Engineer: The surface this nanobody covers is mostly helix, with a short stretch of strand, on a toxin from a Rhodospirillaceae bacterium.

The target: MPKFSLSKQAKSDVLNIARYTLDQFGVKQARSYHNDMDECFMGLSENPKLGKCIDYIRKGYRQYNHKSHIIFYKIEEPGIFIIRVLHKSADVLLHL

The starting binder, numbered sequentially rather than by an antibody scheme: QVQLVESGGGLVQPGGSLRLSCAASGSIDDIVYQGWYRQAPGEQRESVASMTINGDTNYADSVKGRFTISRDNAKNTVALQMNSLKPEDTAVYYCHAIGVDYTSFGEYWGQGTQVTVSS

Backbone model:
């Protein structure tokens, strides 16, 4: 079965996004965004090539845009390994 | 994963004070939001006060200046100090918490404690 796992940094990224969303937009929005992101992770695990190859930055890495964030991951059978979840405005070279 | 237990409810006269307490146990490191809701008979459950893990607070307009939420991290408890109580504060008060990990967004509630403000 396809599945996903997260790096330590990606776990922290997801938690920080949840905290920010709770603080700025409330419980309903935070729940929705968190659930949407979890669905996105599952969808990527089922179709790992949906994300754009970014070998020119890091060999084997892919990126996928999800709303205000970019998911960075690599393919690891039977699914994906999520490396970072960064805001669209983040300096990718600094954080990868 | 998180269990919440309220205490401190009771009967009080108008103008009086009560202090509610909520003890949290279980996967408490996942908690990112804690607060209090209340529900009067025939009404929807409404938010009263909340606190983020960073200590930022929010209050319903109807309780601002009268109620204070506080947290004791050593005891894993959240308290609601209720001053200048009015009959319209009569309700069941519920402890509320949001727990988040990378695979789940959990909303947790206590069993509720009755607050009655009456002569």
């Amino acid at each position: 079965m396809p599945k996903f796992s997260l790096s330590k940094q990606a776990k922290s990224d997801v938690l920080n996004i949840a905290r920010y969303t709770l603080d700025q937009f409330g419980v309903k929005q935070a729940r929705s965004y968190h659930n949407d992101m979890d669905e996105c992770f599952m969808g990527l695990s089922e179709n790992p090539k949906l994300g754009k190859c970014i070998d020119y930055i890091r060999k084997g890495y892919r990126q996928y845009n999800h709303k205000s964030h970019i998911i960075f991951y690599k393919i690891e059978e039977p699914g994906i390994f999520i490396i970072r979840v960064l805001h669209k405005s983040a300096d990718v070279l600094l954080h990868l | 994963q998180v269990q919440l237990v309220e205490s401190g409810g009771g009967l009080v006269q108008p103008g009086g004070s009560l202090r509610l307490s909520c003890a949290a146990s279980g996967s408490i490191d996942d908690i990112v939001y804690q607060g209090w809701y209340r529900q009067a008979p025939g009404e929807q459950r409404e938010s009263v006060a909340s606190m983020t893990i960073n200590g930022d607070t929010n209050y319903a307009d109807s309780v601002k200046g009268r109620f204070t939420i506080s947290r004791d991290n050593a005891k894993n408890t959240v308290a609601l100090q209720m001053n200048s109580l009015k009959p319209e504060d009569t309700a069941v008060y519920y402890c509320h918490a949001i727990g988040v990990d990378y695979t789940s967004f959990g909303e947790y509630w206590g069993q509720g404690t009755q607050v009655t403000v009456s002569s």

Analyst: Every structure and outcome here is a model's prediction, not a laboratory measurement.

Engineer: Is the binder with I98K and S104W, both in CDR3, predicted to be better?

Analyst: No, predicted worse. Neither it nor the start has a reliable pose, so contacts can't explain why. The start remains the baseline.

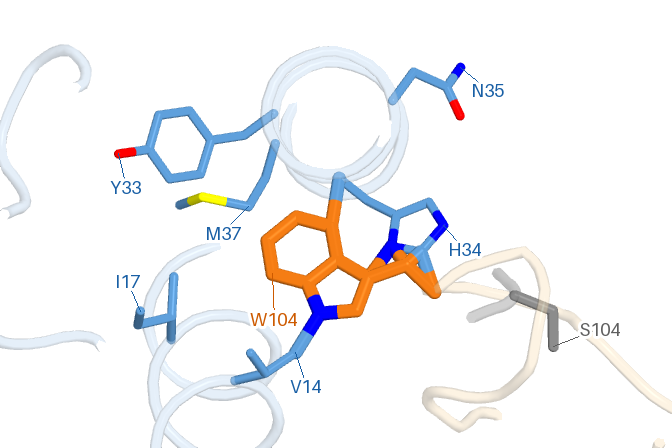
S104W near target His34 and Asn35, with old side chains gray, new ones orange and target residues blue. Only one of the repeated predictions is pictured each time, with dashes for its possible hydrogen bonds; the text goes by what most predictions agree on, which may be fewer bonds.

Engineer: Does I53D in CDR2 help or hurt?

Analyst: It's predicted to help, and becomes the baseline. A credible pose appears, with the new aspartate forming a salt bridge to target Arg19. That charge pairing, impossible for isoleucine, probably anchors the loop.

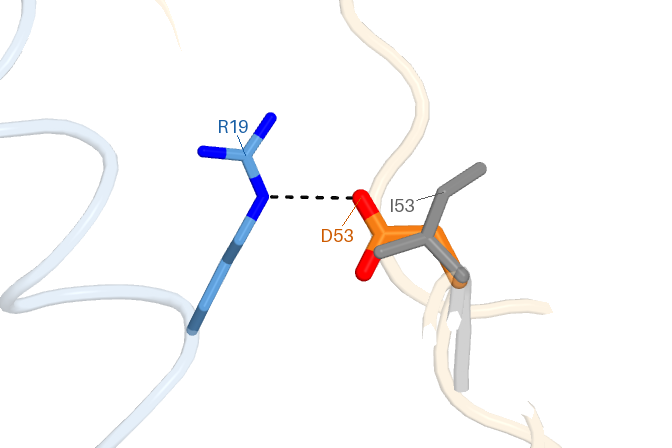
I53D beside target Arg19.

Engineer: Is binding lost with I98Y, F105N and E107Q in CDR3?

Analyst: Yes, predicted binding declines sharply, so we discard them. Binder Ile98 lay against target Leu22 and Val27, binder Phe105 against target Ala30, Arg31 and His34, and binder Glu107 paired with that arginine. Now the pose is uncertain. Losing an aromatic ring and a charge could both matter, but their effects can't be separated.

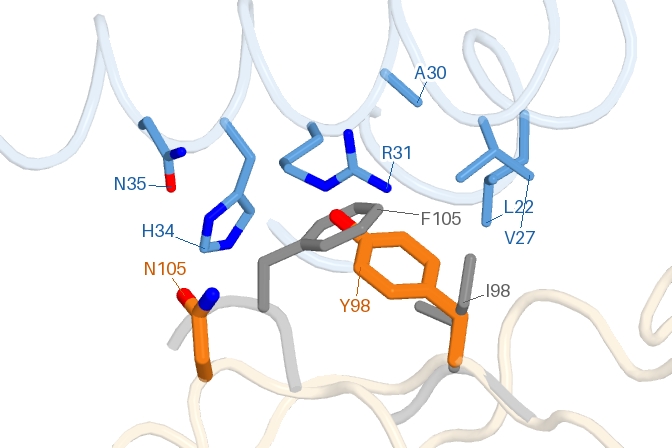
F105N and I98Y laid onto the earlier pose, near target Leu22, Val27, Arg31 and His34.

Engineer: Is the variant with Y33S in CDR1, D56N in CDR2 and Y102L in CDR3 better?

Analyst: No, predicted comparable, so the baseline stays. Asparagine replaces like-charge proximity to target Asp23 with a hydrogen bond, and leucine keeps tyrosine's contacts with target Leu6 and Lys11. Serine, though, loses target Val27 and only grazes Leu22. Gains and losses may cancel.

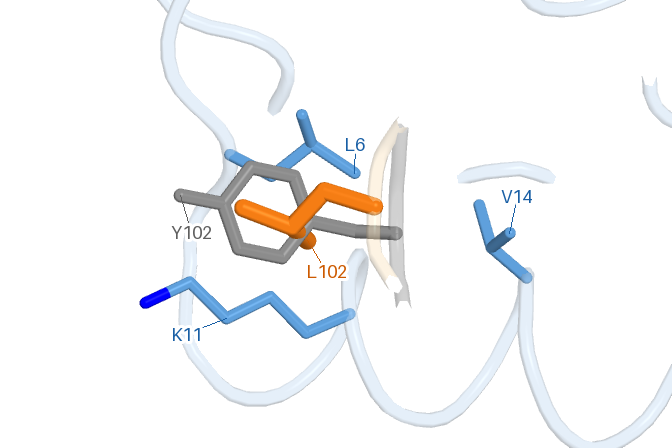
Y102L beside target Leu6, Lys11 and Val14.

Engineer: What does T52L in CDR2 do?

Analyst: It helps in the prediction, and we keep it. Threonine met only target Asp23, while leucine also reaches Leu22. The longer, nonpolar side chain probably buries more of that greasy surface.

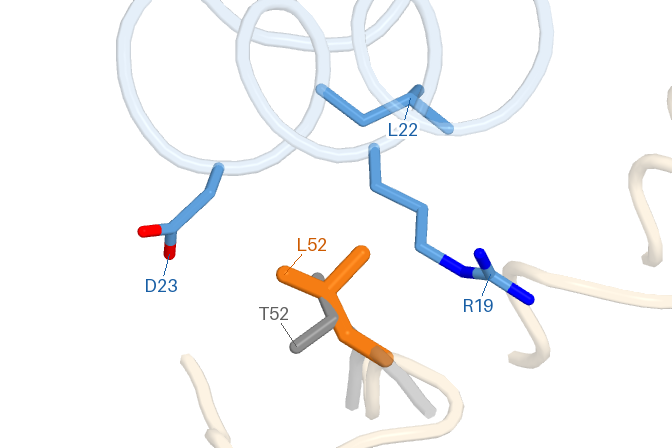
T52L among target Arg19, Leu22 and Asp23.

Engineer: Do I98V, D101T and Y102W in CDR3 cost any binding?

Analyst: No, the model shows a gain, and all carry forward. Valine touches target Leu22 as well as Val27. Threonine makes a backbone hydrogen bond with target His34, which aspartate only brushed. Tryptophan's broader ring adds target Val14 to Leu6 and Lys11. A snugger fit is plausible, but no single mutation earns the credit.

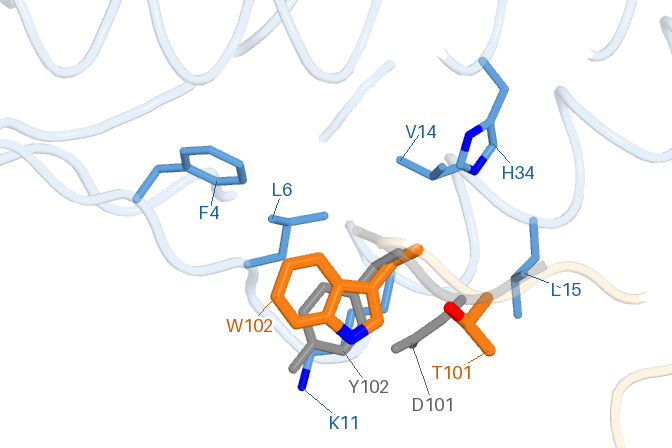
Y102W and D101T near target Leu6, Lys11, Val14 and His34.

Engineer: Is Y33F in CDR1, with N54T and D56S in CDR2, an improvement?

Analyst: Yes, predicted better, making a new baseline. Phenylalanine keeps tyrosine's contacts with target Leu22 and Val27, and threonine skims target Arg19, where asparagine had no steady partner. Serine hydrogen-bonds to target Asp23, plausibly relieving repulsion between aspartates, though that change isn't isolated.

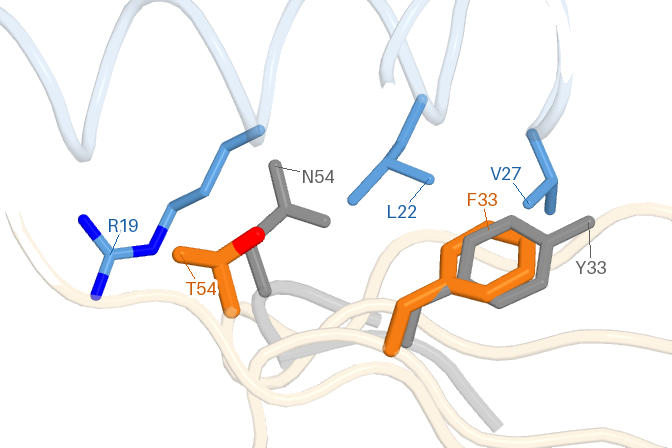
Y33F and N54T near target Arg19, Leu22 and Val27.

Engineer: Do F33L in CDR1 and T103N in CDR3 help or hurt?

Analyst: They're predicted to help, and both stay. Leucine holds target Leu22 but gives up Val27, and asparagine, like threonine, hardly meets target His34 and Asp38. Binder Val100 picks up target Leu15, while binder Leu52 loses target Arg19. These exchanges don't clearly explain the gain.

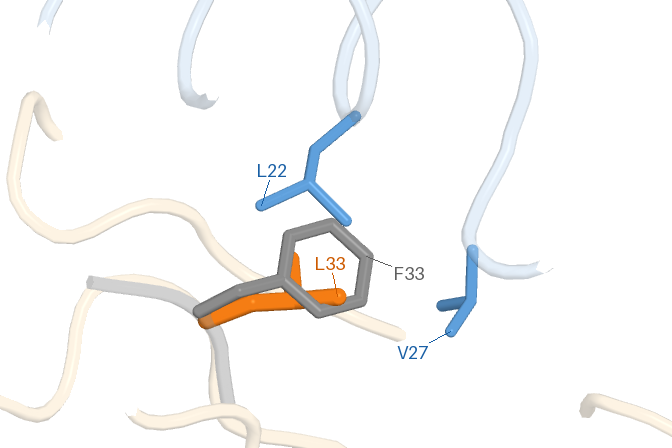
F33L beside target Leu22 and Val27.

Engineer: Is binding lost with V98G in CDR3?

Analyst: Yes, predicted binding declines, so valine stays. Glycine has no side chain to rest against target Val27. Binder Val100 also loses target Ala18, and binder Phe105 its backbone hydrogen bond with target Arg31, suggesting valine supports the surrounding loop.

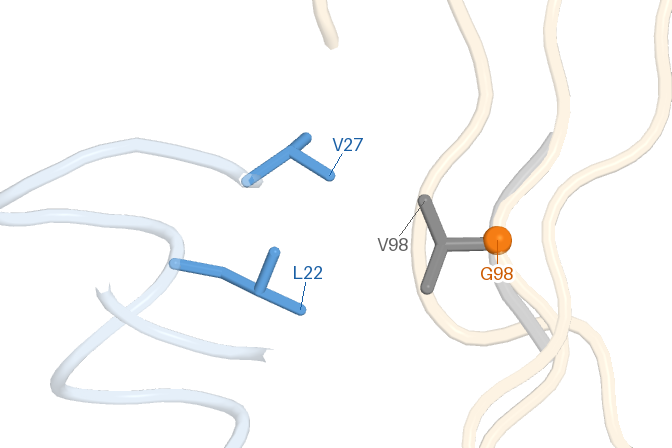
V98G beside target Leu22 and Val27.

Engineer: Is the variant with V32S in CDR1, T54I in CDR2 and E107F in CDR3 the better binder?

Analyst: No, predicted far worse, with no dependable pose, and we drop it. Binder Val32 and Thr54 had only glancing contacts, whereas binder Glu107 touched target Val27 and formed a salt bridge with Arg31. Losing that charge is the likeliest culprit, though unproven.

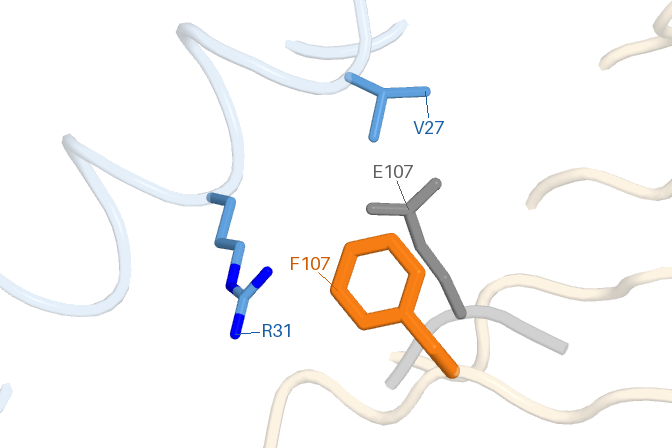
E107F near target Val27 and Arg31.

Engineer: What about D30N in CDR1 with S104T in CDR3?

Analyst: They neither help nor hurt in the model, so the baseline holds. Binder position 30 has no lasting contact either way, and threonine grazes target His34 as serine did. Both seem peripheral.

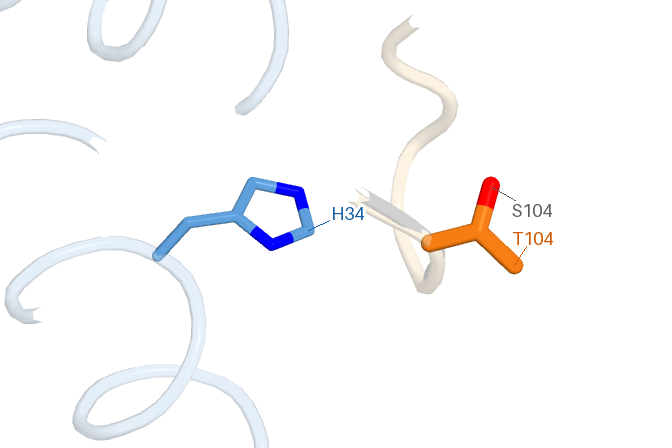
S104T beside target His34.

Engineer: Does binding suffer with V98W, W102Y and F105Q in CDR3?

Analyst: Yes, it's predicted to weaken, so none is kept. Tryptophan at 98 leaves target Val27 and spreads onto Ala30, Arg31 and His34, formerly covered by binder Phe105, whose replacement makes no steady contact. Tyrosine loses target Lys11 but reaches Val14, His34 and Phe41. Meanwhile binder Leu52 and Ser56 lose target Asp23. The new contacts apparently don't repay the losses.

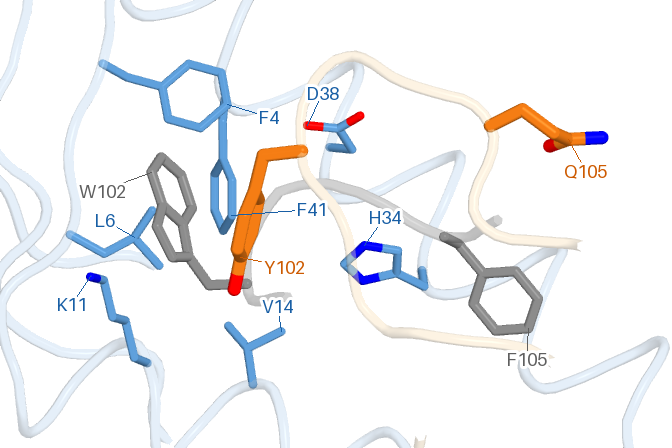
W102Y and F105Q near target Phe4, Leu6, Val14 and His34, with the old binder laid onto the new pose.

Engineer: Is S56Y in CDR2 with F105V in CDR3 predicted to be better?

Analyst: No, predicted far worse, and the baseline stands. Tyrosine forfeits serine's hydrogen bond to target Asp23. Valine retains target Arg31 and His34 but loses Val27 and Ala30. Tyrosine may be too bulky and valine too short, and either could be responsible.

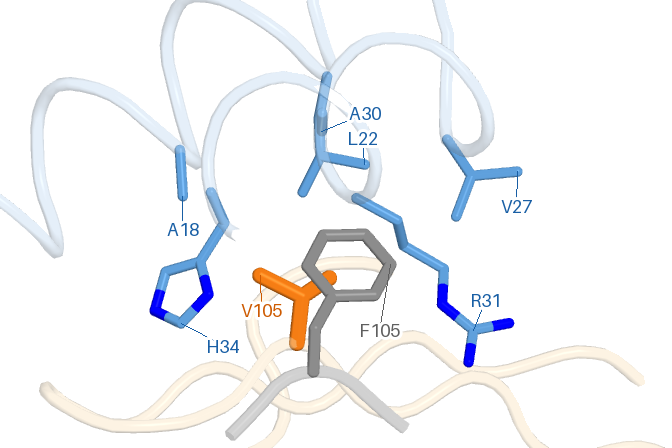
F105V near target Val27, Ala30, Arg31 and His34.

Engineer: Does D29S in CDR1 help or hurt?

Analyst: Neither, by prediction, so it isn't adopted. Neither side chain engages the target steadily, which probably makes this charge irrelevant to the interface.

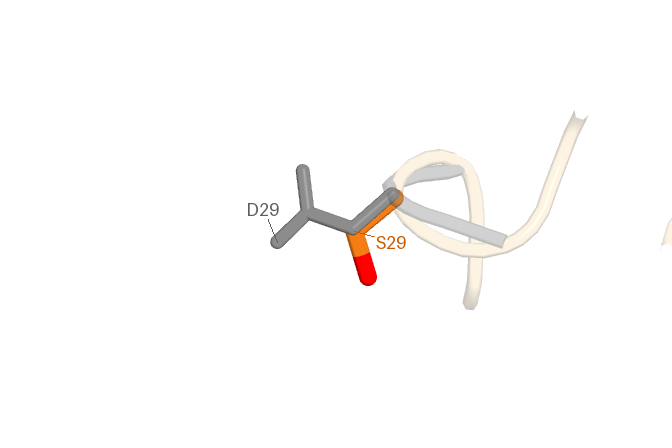
D29S, with no target residue close enough to draw.

Engineer: Is binding lost with S104F in CDR3?

Analyst: No, predicted binding is preserved, and serine stays. The ring only brushes target His34, as serine does. Binder Phe105 gains target Leu22 without evident benefit. Bulk at this edge seems to add little.

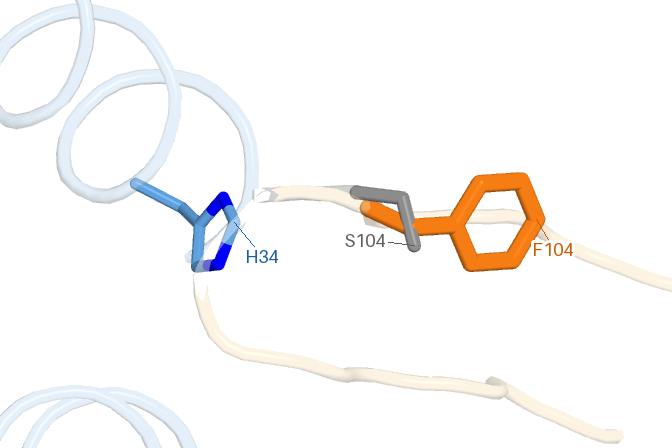
S104F beside target His34.

Engineer: Does L33F in CDR1, with L52R and S56D in CDR2, make a better binder?

Analyst: No, predicted far worse, so we reject it. Arginine gains a salt bridge to target Asp23 but abandons Leu22. Phenylalanine loses that leucine too, and aspartate loses serine's hydrogen bond to Asp23. Earlier baselines accommodated both Phe33 and Asp56, so the combination may matter. The new salt bridge doesn't rescue it.

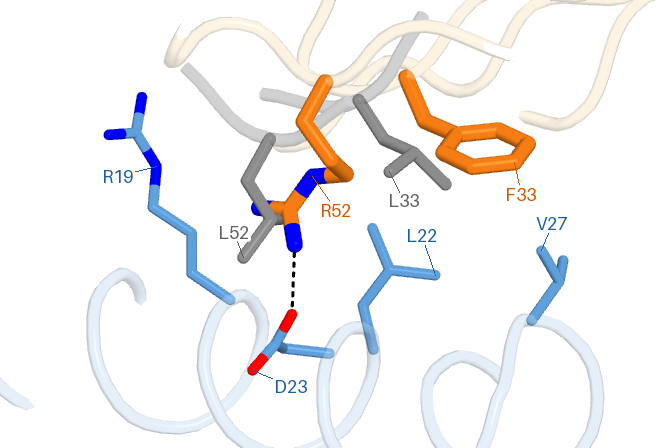
L52R and L33F near target Arg19, Leu22, Asp23 and Val27.

Engineer: Which design comes out best?

Analyst: The baseline carrying Y33L, T52L, I53D, N54T, D56S, I98V, D101T, Y102W and T103N. It's predicted to bind far better than the start, with a confident interface.

Its sequence: QVQLVESGGGLVQPGGSLRLSCAASGSIDDIVLQGWYRQAPGEQRESVASMLDTGSTNYADSVKGRFTISRDNAKNTVALQMNSLKPEDTAVYYCHAVGVTWNSFGEYWGQGTQVTVSS

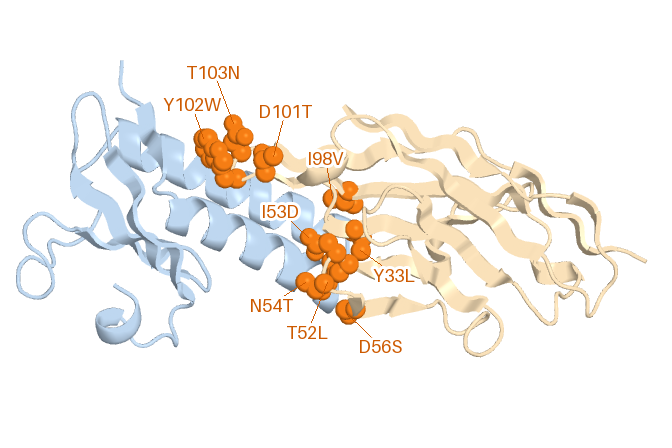
The final complex, with the target pale blue, the binder pale orange and side chains that differ from the start as orange spheres.

Engineer: So what does this target want from a binder?

Analyst: The predictions favor nonpolar coverage flanked by charge pairs. Binder Leu33, Leu52 and Val98 cover target Leu22 and Val27, and binder Val100 meets target Leu15 and Ala18. Aromatic rings suit binder position 102, against target Phe4, Leu6 and Lys11, and position 105, across target Val27, Ala30, Arg31 and His34. Acids at binder positions 53 and 107 pair with target Arg19 and Arg31. A small, neutral hydrogen-bonding residue at binder 56 suits target Asp23, and binder Thr101 adds a backbone hydrogen bond with target His34.

The clearest single-mutation evidence supports aspartate at 53, leucine at 52 and keeping a side chain at 98. Grouped mutations argue more tentatively against shrinking Phe105, neutralizing Glu107, putting arginine at 52, or placing an acid or bulky ring at 56. Little gain is expected from changing binder positions 29, 30 or 104.